Engineer: The target is the Arm DNA-binding domain-containing protein from Bacteroidales: MSTTVNVVCYKSKVLKNNESPLMIRVCKDWKMKYQSLGISILPKYWDFKANKPTSKCPNKEYTERLIAEKVKVYTDKVIGFKSQEKNLQQLL

The starting antibody Fv, numbered sequentially along each chain, is: VH: QVQLKQSGPGLVQPSQSLSITCTVSGFSLTKAFIHWVRQSPGKGLEWLGVIDSKGKKRYNTPFTSRLSINKDNSKSQVFFKMNSLQSNDTAIYYCARSGSSIFGPFDYWGQGTLVTVSA VL: DILLTQSPVILSVSPGERVSFSCRASQSIVENLHWYQQRTNGSPRLLIKYVYIPISGIPSRFSGSGSGTDFTLSINSVESEDIADYYCQQNQDGPFTFGAGTKLELK

Predicted starting complex, target first:
């Protein structure tokens, strides 16, 4: 069974700066598991339907690149050989 | 427009087999996951199994010995077969799609097939 | 298997009233909880995925909240077309499981 990876904003958890953590959600072994990306965002700047920053997100392009880098590190180390260089869209 | 249309028998004798065909349109079976769920008065909604985009299957444990799910991508059809039916298998059987994840949720459902197993 | 307990079994309300449907999981499912509507003689229809993300075309009067083990579906002003059964479903662990449903009816 193939492993799928999604980046999600855990809106129900509110950090000290009113941001919510971004998580990797992994479907493996018939269970969903979560791991923090070590990044947070204000929920108003997260598009929950598309699972990416909104157009109004400050430093949107930098944030998207940072997310992609963190996901690549995770997939290379934990899920298997070389995540495809395709963006988060392809993993979703 | 995404659609799942079901066919197959409505009345089944005890110990016989059930076969249902789910014909899909508006999407490719190579990019989606088709689940089967039944609904009965006794057990409500019950997940039965799934066939993934590559044809791999997973069945709910109580059904592993008598359930077979297959598909034909070129015909856009998914085939559900369950053997050795008993009266408590009387239910409405649904095929349902999950688009981006094998874990669902189930965004489109067939119209359902009522299956009655005579006592 | 993860058990989902829905309460109450039946909700009877007047048009325009606010209603809430409860779903409680036997263990934490984080936000892996989805809501379906089923009208008489119809198939289940996905309303809200992952607790609070509405499906395209779902009226804005529907909303969801909760995390962990306690989840709520709300309709802020009930309309006659909302008469249906409502089910929660978890996808935290396979096998995927559903609650027994809550029937919404009008007085």
């Amino acid at each position: 069974m193939s492993t799928t990876v999604n980046v999600v904003c855990y809106k129900s958890k509110v950090l000290k700066n009113n941001e919510s953590p971004l998580m990797i959600r992994v479907c493996k072994d018939w269970k969903m598991k979560y791991q923090s990306l070590g990044i947070s965002i204000l929920p108003k700047y997260w598009d929950f339907k598309a699972n990416k920053p909104t157009s109004k997100c400050p430093n949107k392009e930098y944030t998207e690149r940072l997310i992609a880098e963190k996901v690549k590190v995770y997939t290379d180390k934990v899920i298997g050989f070389k995540s495809q260089e395709k963006n988060l869209q392809q993993l979703l | 427009q995404v659609q799942l249309k079901q066919s197959g028998p409505g009345l089944v004798q005890p110990s016989q087999s059930l076969s249902i065909t789910c014909t899909v349109s508006g999407f490719s079976l190579t990019k989606a996951f088709i689940h089967w769920v039944r609904q009965s008065p006794g057990k409500g909604l019950e997940w039965l199994g799934v066939i993934d985009s590559k044809g791999k299957k997973r069945y709910n444990t109580p059904f592993t010995s008598r359930l077979s799910i297959n598909k034909d991508n070129s015909k856009s059809q998914v085939f559900f077969k369950m053997n050795s039916l008993q009266s408590n298998d009387t239910a409405i059987y649904y095929c349902a799609r999950s688009g981006s994840s094998i874990f669902g949720p189930f965004d489109y459902w067939g119209q359902g097939t009522l299956v009655t197993v005579s006592a | 298997d993860i058990l989902l307990t829905q309460s109450p079994v039946i909700l009877s309300v007047s048009p325009g009233e606010r209603v809430s449907f409860s779903c409680r999981a036997s263990q934490s499912i984080v936000e892996n909880l989805h809501w379906y509507q089923q009208r008489t003689n119809g198939s289940p229809r996905l309303l809200i995925k992952y607790v609070y993300i509405p499906i395209s075309g779902i009226p804005s009067r529907f909303s969801g909240s909760g995390s962990g083990t306690d989840f709520t579906l709300s309709i802020n002003s009930v309309e006659s077309e909302d008469i249906a059964d409502y089910y929660c479903q978890q996808n935290q662990d396979g096998p995927f499981t559903f609650g027994a449903g809550t029937k919404l009816e009008l007085k």

Analyst: All structures and binding outcomes here are computed predictions, not experimental measurements.

Engineer: The first round pairs heavy-chain R58Q with light-chain V30D. What happens?

Analyst: R58 rests against target W30, and V30 against target Y10 and Y34. The variant comes out far behind the starting design in the prediction, with no reliable bound arrangement. Aspartate probably suits those aromatic rings poorly, and glutamine lacks arginine's charge, but either replacement could be responsible.

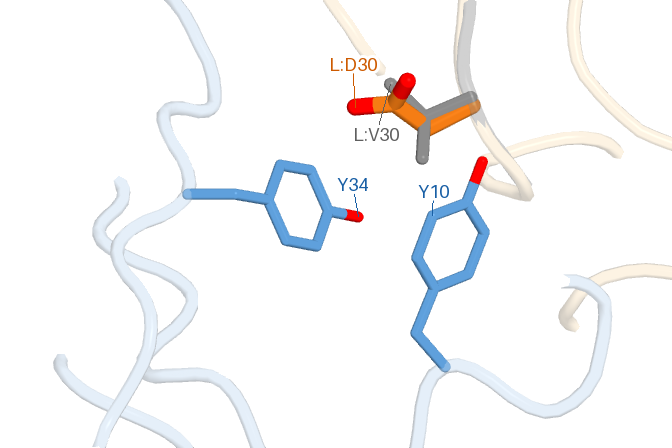
Light-chain V30D is overlaid on the earlier pose near target Y10 and Y34, with the old side chain gray, the new one orange and target residues blue. Throughout, dashed lines are the polar contacts of just the one model drawn; some don't hold up in repeat predictions, and the text doesn't count them.

Engineer: What about heavy-chain R58W with light-chain N91Q?

Analyst: R58 lies against target W30, while N91 only grazes target M32. This pair also falls far behind, and the complex cannot be modelled with confidence. Tryptophan may be a poor substitute for a flexible, positive side chain, though the longer glutamine could contribute.

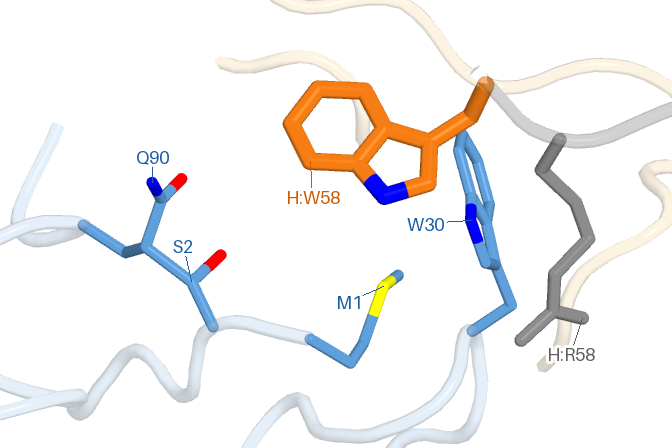
Heavy-chain R58W is shown with target M1, S2, W30 and Q90.

Engineer: How do heavy-chain K56N and S100G fare?

Analyst: K56 brushes target M1, and S100 has no consistent contact. The prediction is about level with the running best, so neither is kept. N56 still brushes M1, and G100 just reaches target T4, suggesting that these side chains contribute little.

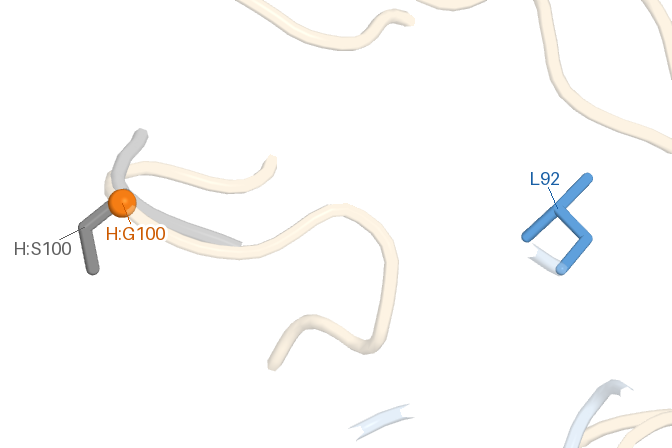
Heavy-chain S100G is shown with target L92.

Engineer: And heavy-chain V50P with light-chain E31K?

Analyst: V50 makes marginal contact with target W30. E31 sits against target Y10 and hydrogen-bonds to the backbone and side chain of target S12. The variant lands far behind, without a dependable placement. Lysine cannot accept hydrogen bonds as glutamate does, and proline may distort heavy-chain CDR2; either could explain it.

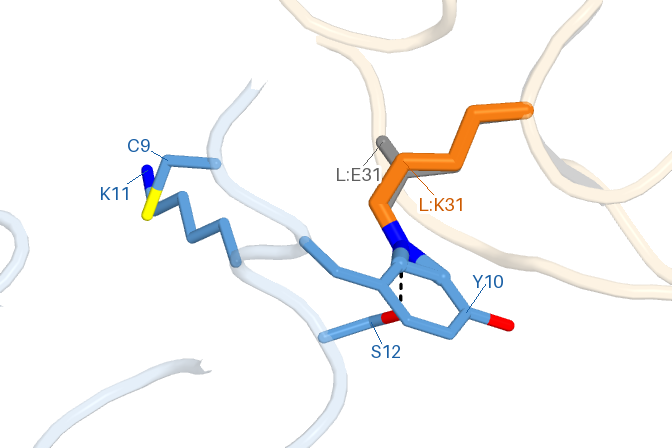
Light-chain E31K is shown with target C9, Y10, K11 and S12.

Engineer: What comes of heavy-chain F103W with light-chain G94Y?

Analyst: F103 nestles against target C27, W30, K31 and M32, while the backbone of G94 hydrogen-bonds to that of W30. The prediction puts the pair far behind and leaves the binding arrangement uncertain. Enlarging both CDR3 loops around W30 plausibly overcrowds the site.

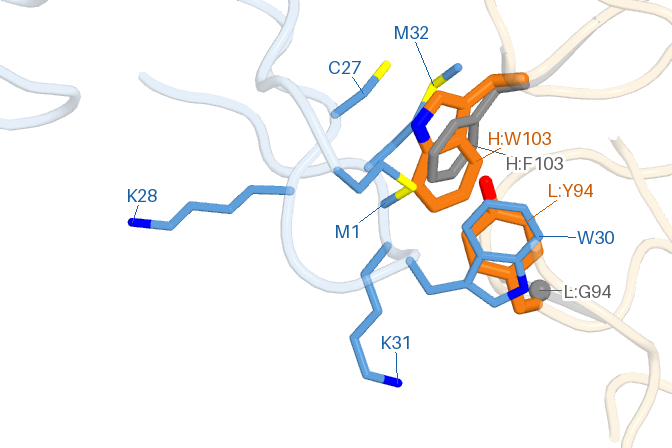
Heavy-chain F103W and light-chain G94Y are overlaid on the earlier pose near target C27, W30, K31 and M32.

Engineer: What does heavy-chain F103P do alone?

Analyst: It removes that same ring from target C27, W30, K31 and M32, and comes out ahead, becoming the running best. P103 keeps contact with C27 and W30. Heavy-chain F33 and V50 now meet target W30 while heavy-chain W47 loses it, and heavy-chain I102 reaches target M32. The compact proline may stiffen the loop and let its neighbours settle closer.

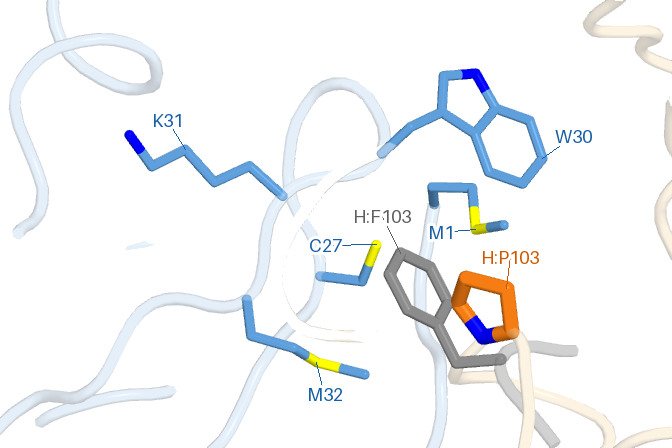
Heavy-chain F103P is shown with target M1, C27, W30, K31 and M32.

Engineer: With P103 in place, what about heavy-chain F33T and D52K plus light-chain Y50A?

Analyst: F33 leans on target M1 and W30, which D52 only skims, and Y50 lies against target R25. This round ends far behind. K52 reaches W30, but T33 and A50 have no lasting contacts. Light-chain N32 and P54 also lose their packing with target M32 and K49, respectively. Losing aromatic surface is a likely cost, although the charge reversal may matter too.

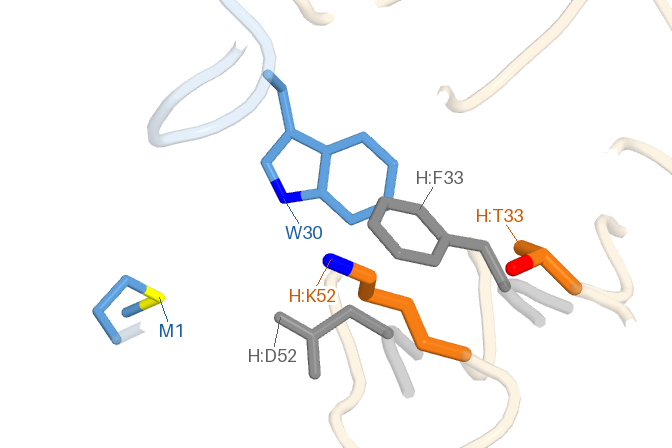
Heavy-chain D52K and F33T are shown with target M1 and W30.

Engineer: How about heavy-chain F33M and P103M with light-chain N32I?

Analyst: F33 touches target M1 and W30, and P103 touches target C27 and W30. N32 meets target M32 and hydrogen-bonds to target Y34. The combination comes out far behind, with no trustworthy model of the complex. Isoleucine's side chain cannot form that bond, and flexible methionines may fit less snugly than the rings, but their effects cannot be separated.

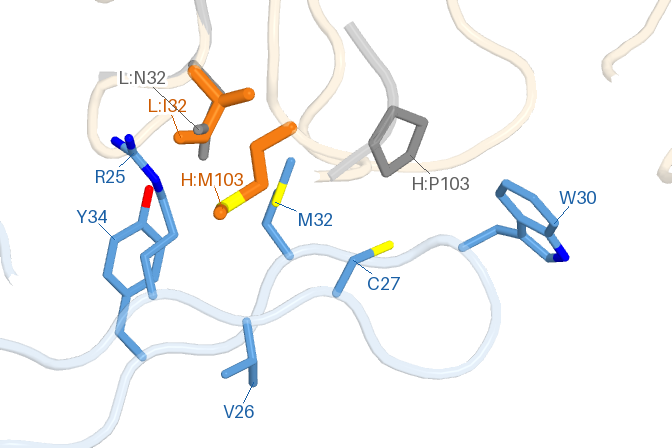
Heavy-chain P103M and light-chain N32I are overlaid on the earlier pose near target C27, W30, M32 and Y34.

Engineer: What happens with heavy-chain K54Y?

Analyst: K54, in CDR2, only grazes target M1. The prediction is essentially unchanged, and lysine stays. Y54 brushes target S2, and heavy-chain S101 gains a backbone hydrogen bond to target T4. The new ring apparently finds little surface to cover.

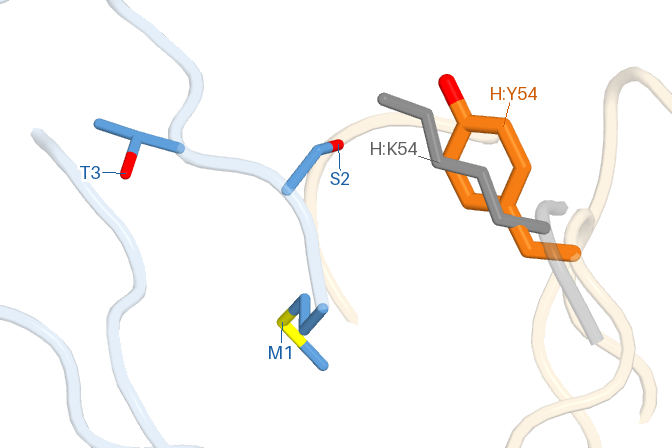
Heavy-chain K54Y is shown with target M1, S2 and T3.

Engineer: And light-chain Y52H, Q92H and D93E together?

Analyst: Y52 rests on target K11 and F48. Q92 hydrogen-bonds to the backbone of target M32 through both its backbone and its side chain, and D93 lies against target K31. The set comes out ahead and is carried forward.

H52 and E93 keep the same partners, while H92 retains only the backbone bond. Heavy-chain D52 now hydrogen-bonds to the backbone of target M1, heavy-chain K54 bonds to target S2, and heavy-chain P103 reaches M1. Light-chain N32 and P54 lose their packing with target M32 and K49. A closer fit at the target's N-terminus may explain the gain, but no single replacement can take credit.

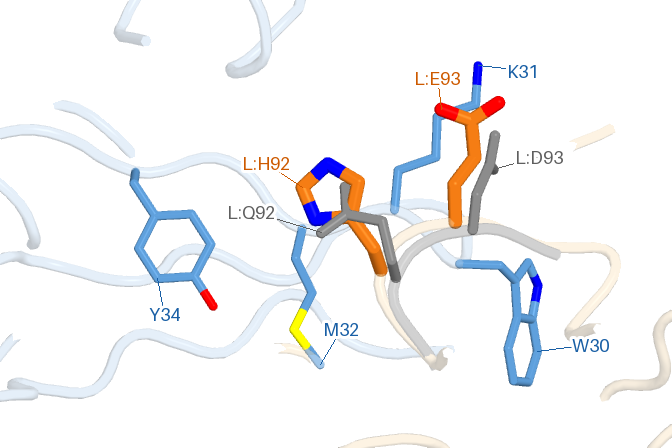
Light-chain Q92H and D93E are shown with target W30, K31, M32 and Y34.

Engineer: What does light-chain I53V do?

Analyst: I53, in CDR2, touches target F48 and K49. The variant roughly ties with the running best and is not adopted. The shorter valine keeps only K49, so this position's contact with F48 seems to matter little.

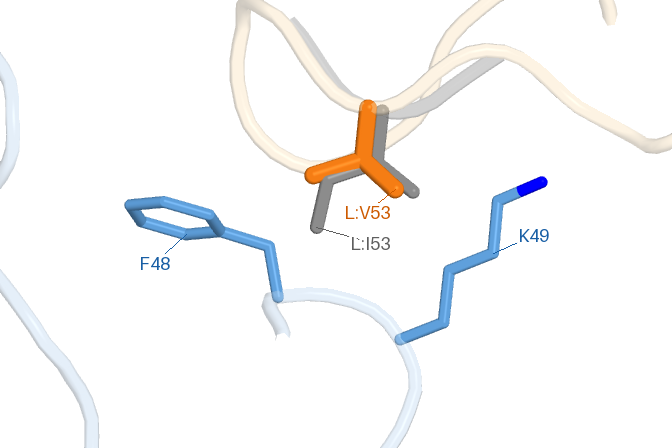
Light-chain I53V is shown with target F48 and K49.

Engineer: How does heavy-chain R58F fare?

Analyst: R58 still lies against target W30. Phenylalanine comes out far behind in the prediction. It also contacts W30, but the hydrogen bonds from heavy-chain D52 and K54 to target M1 and S2 disappear. A positive charge can interact favorably with a tryptophan ring, and losing that may shift the nearby loop. This fits the glutamine and tryptophan rounds too, although those included other replacements.

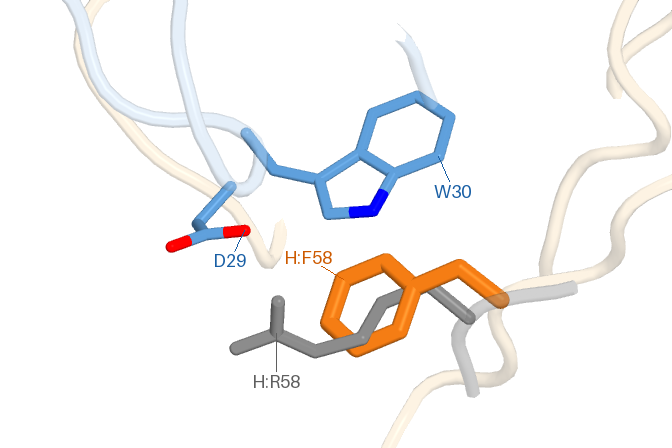
Heavy-chain R58F is shown with target D29 and W30.

Engineer: What about light-chain N32K?

Analyst: N32, in CDR1, hydrogen-bonds to target Y34. This replacement alone puts the design far behind, and no convincing bound structure emerges. The site probably needs a short, neutral polar side chain, which would also fit the round containing isoleucine here.

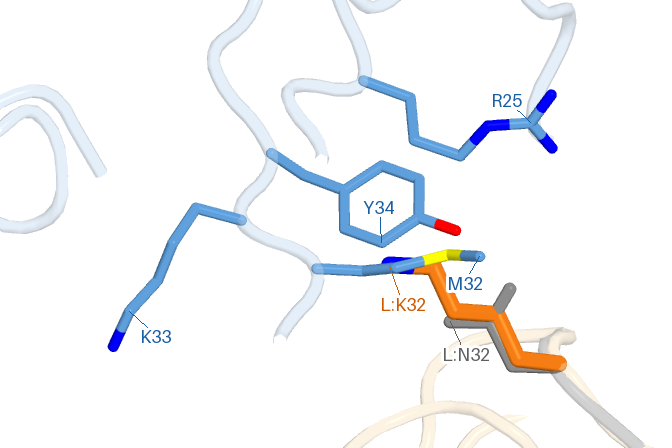
Light-chain N32K is overlaid on the earlier pose near target R25, M32, K33 and Y34.

Engineer: And heavy-chain P103W with light-chain E31Q?

Analyst: P103 contacts target M1, C27 and W30, while E31 rests on target Y10 and hydrogen-bonds to target S12. The pair finishes far behind. Q31 keeps Y10 but loses the S12 bonds. W103 covers target C27, W30, K31 and M32. Heavy-chain I102 gains contact with W30 as heavy-chain F33 loses it, and the bonds to target M1 and S2 vanish. Both crowding by tryptophan and the lost hold on S12 are plausible causes.

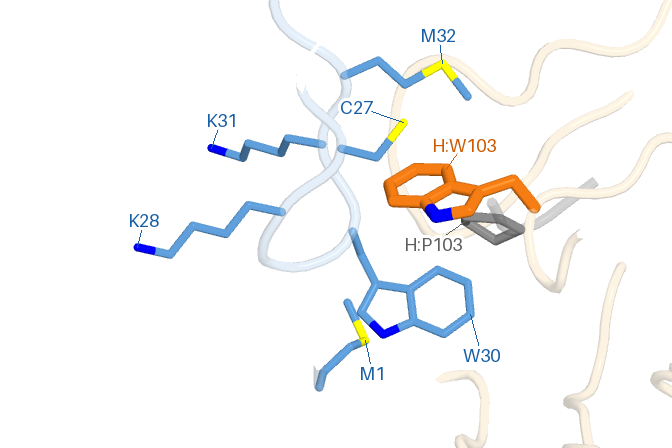
Heavy-chain P103W is shown with target M1, C27, W30, K31 and M32.

Engineer: What comes of light-chain I55E and G94A?

Analyst: I55 has no persistent target contact, and G94 bonds backbone to backbone with target W30. The prediction places this pair ahead, making it the running best. A94 keeps that bond, and E55 likewise has no steady partner, so the contacts do not explain the gain. Alanine might steady the loop, or glutamate might complement the target's positive charge.

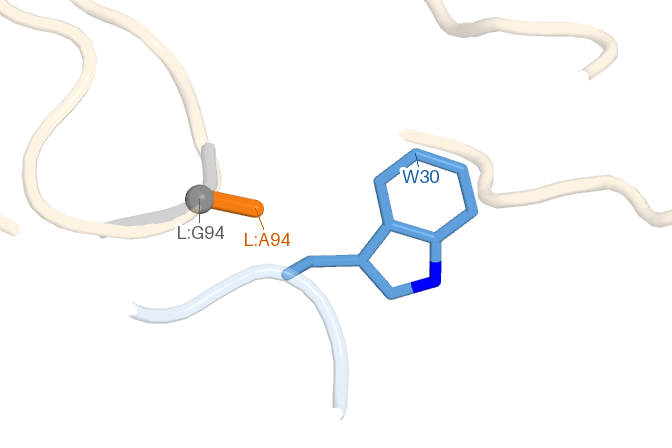
Light-chain G94A is shown with target W30.

Engineer: How about heavy-chain S101R with light-chain V30I?

Analyst: S101 touches target T4 and hydrogen-bonds to it through its backbone, while V30 sits against target Y10 and Y34. The result is about even, and neither is kept. R101 still touches T4 but bonds to the backbone of target V5 instead. I30 keeps both tyrosines, and light-chain N32 gains packing against Y34. These look like exchanges of similar value.

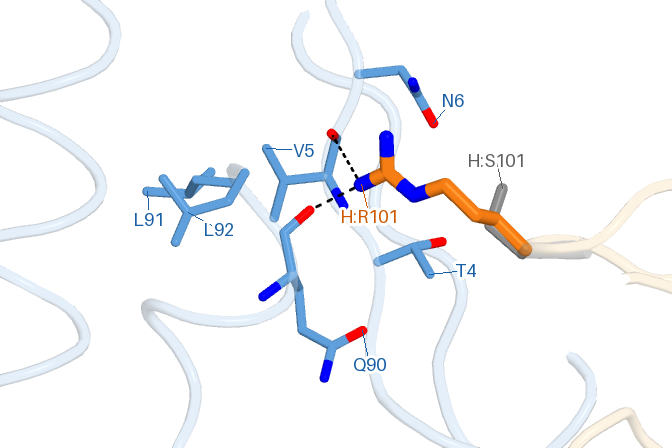
Heavy-chain S101R is shown with target T4, V5, N6 and Q90 to L92.

Engineer: What happens with heavy-chain R58K and I102L?

Analyst: R58 meets target W30, and I102 meets target C27 and M32. The variant comes out about level, leaving the running best unchanged. K58 holds W30, L102 keeps only C27, and heavy-chain P103 loses its packing with target M1. That lysine is tolerated supports the idea that position 58 needs a positive charge.

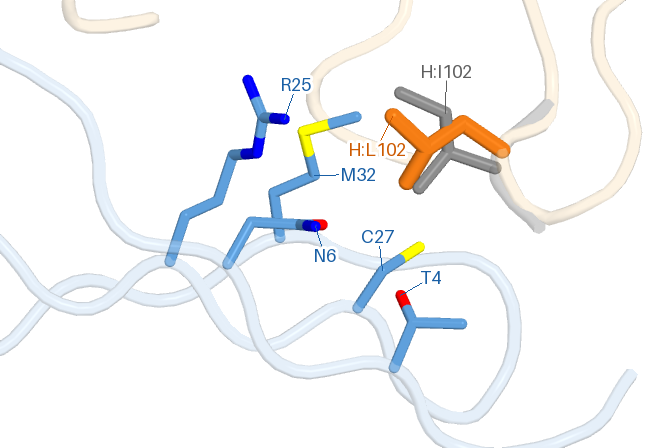
Heavy-chain I102L is shown with target T4, N6, R25, C27 and M32.

Engineer: Which design is best overall?

Analyst: It carries heavy-chain F103P and light-chain Y52H, I55E, Q92H, D93E and G94A. It comes out far ahead of the start in the prediction, with a confidently modelled interface: VH: QVQLKQSGPGLVQPSQSLSITCTVSGFSLTKAFIHWVRQSPGKGLEWLGVIDSKGKKRYNTPFTSRLSINKDNSKSQVFFKMNSLQSNDTAIYYCARSGSSIPGPFDYWGQGTLVTVSA VL: DILLTQSPVILSVSPGERVSFSCRASQSIVENLHWYQQRTNGSPRLLIKYVHIPESGIPSRFSGSGSGTDFTLSINSVESEDIADYYCQQNHEAPFTFGAGTKLELK

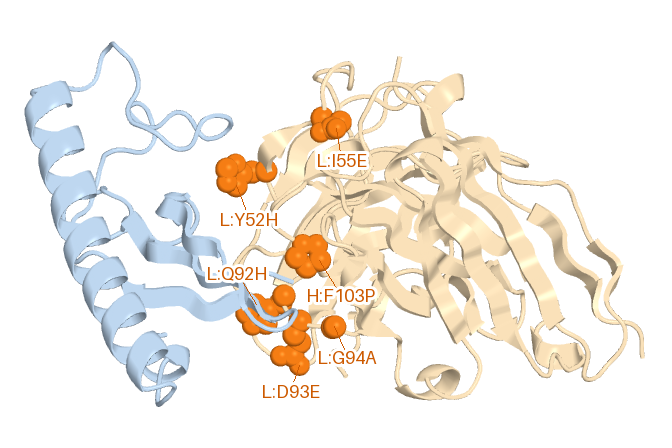
The whole final complex shows the target in pale blue and the binder in pale orange, with side chains that differ from the start as orange spheres.

Engineer: What does this target want from a binder?

Analyst: The predictions favor surrounding target W30 with hydrophobic heavy-chain F33 and V50 and light-chain F96, a compact proline at heavy-chain 103, and arginine or lysine at heavy-chain 58. Alongside, light-chain H92 and a small residue at 94 pair their backbones with target M32 and W30, and acidic light-chain E93 forms a salt bridge with target K31.

In light-chain CDR1, they favor valine or isoleucine at 30 against target Y10 and Y34, glutamate at 31 for target S12, and asparagine at 32 for Y34. Hydrogen bonds from heavy-chain D52 and K54 to the target's N-terminus also appear worth preserving, while heavy-chain 56, 100 and 101 and light-chain 53 tolerate the replacements tried.

The clearest things to avoid are phenylalanine at heavy-chain 58 and lysine at light-chain 32. With less certainty, because the replacements come in combination, the predictions also disfavor other neutral residues at heavy-chain 58, bulk at heavy-chain 103 or light-chain 94, aspartate at light-chain 30, and giving up heavy-chain F33 or light-chain E31.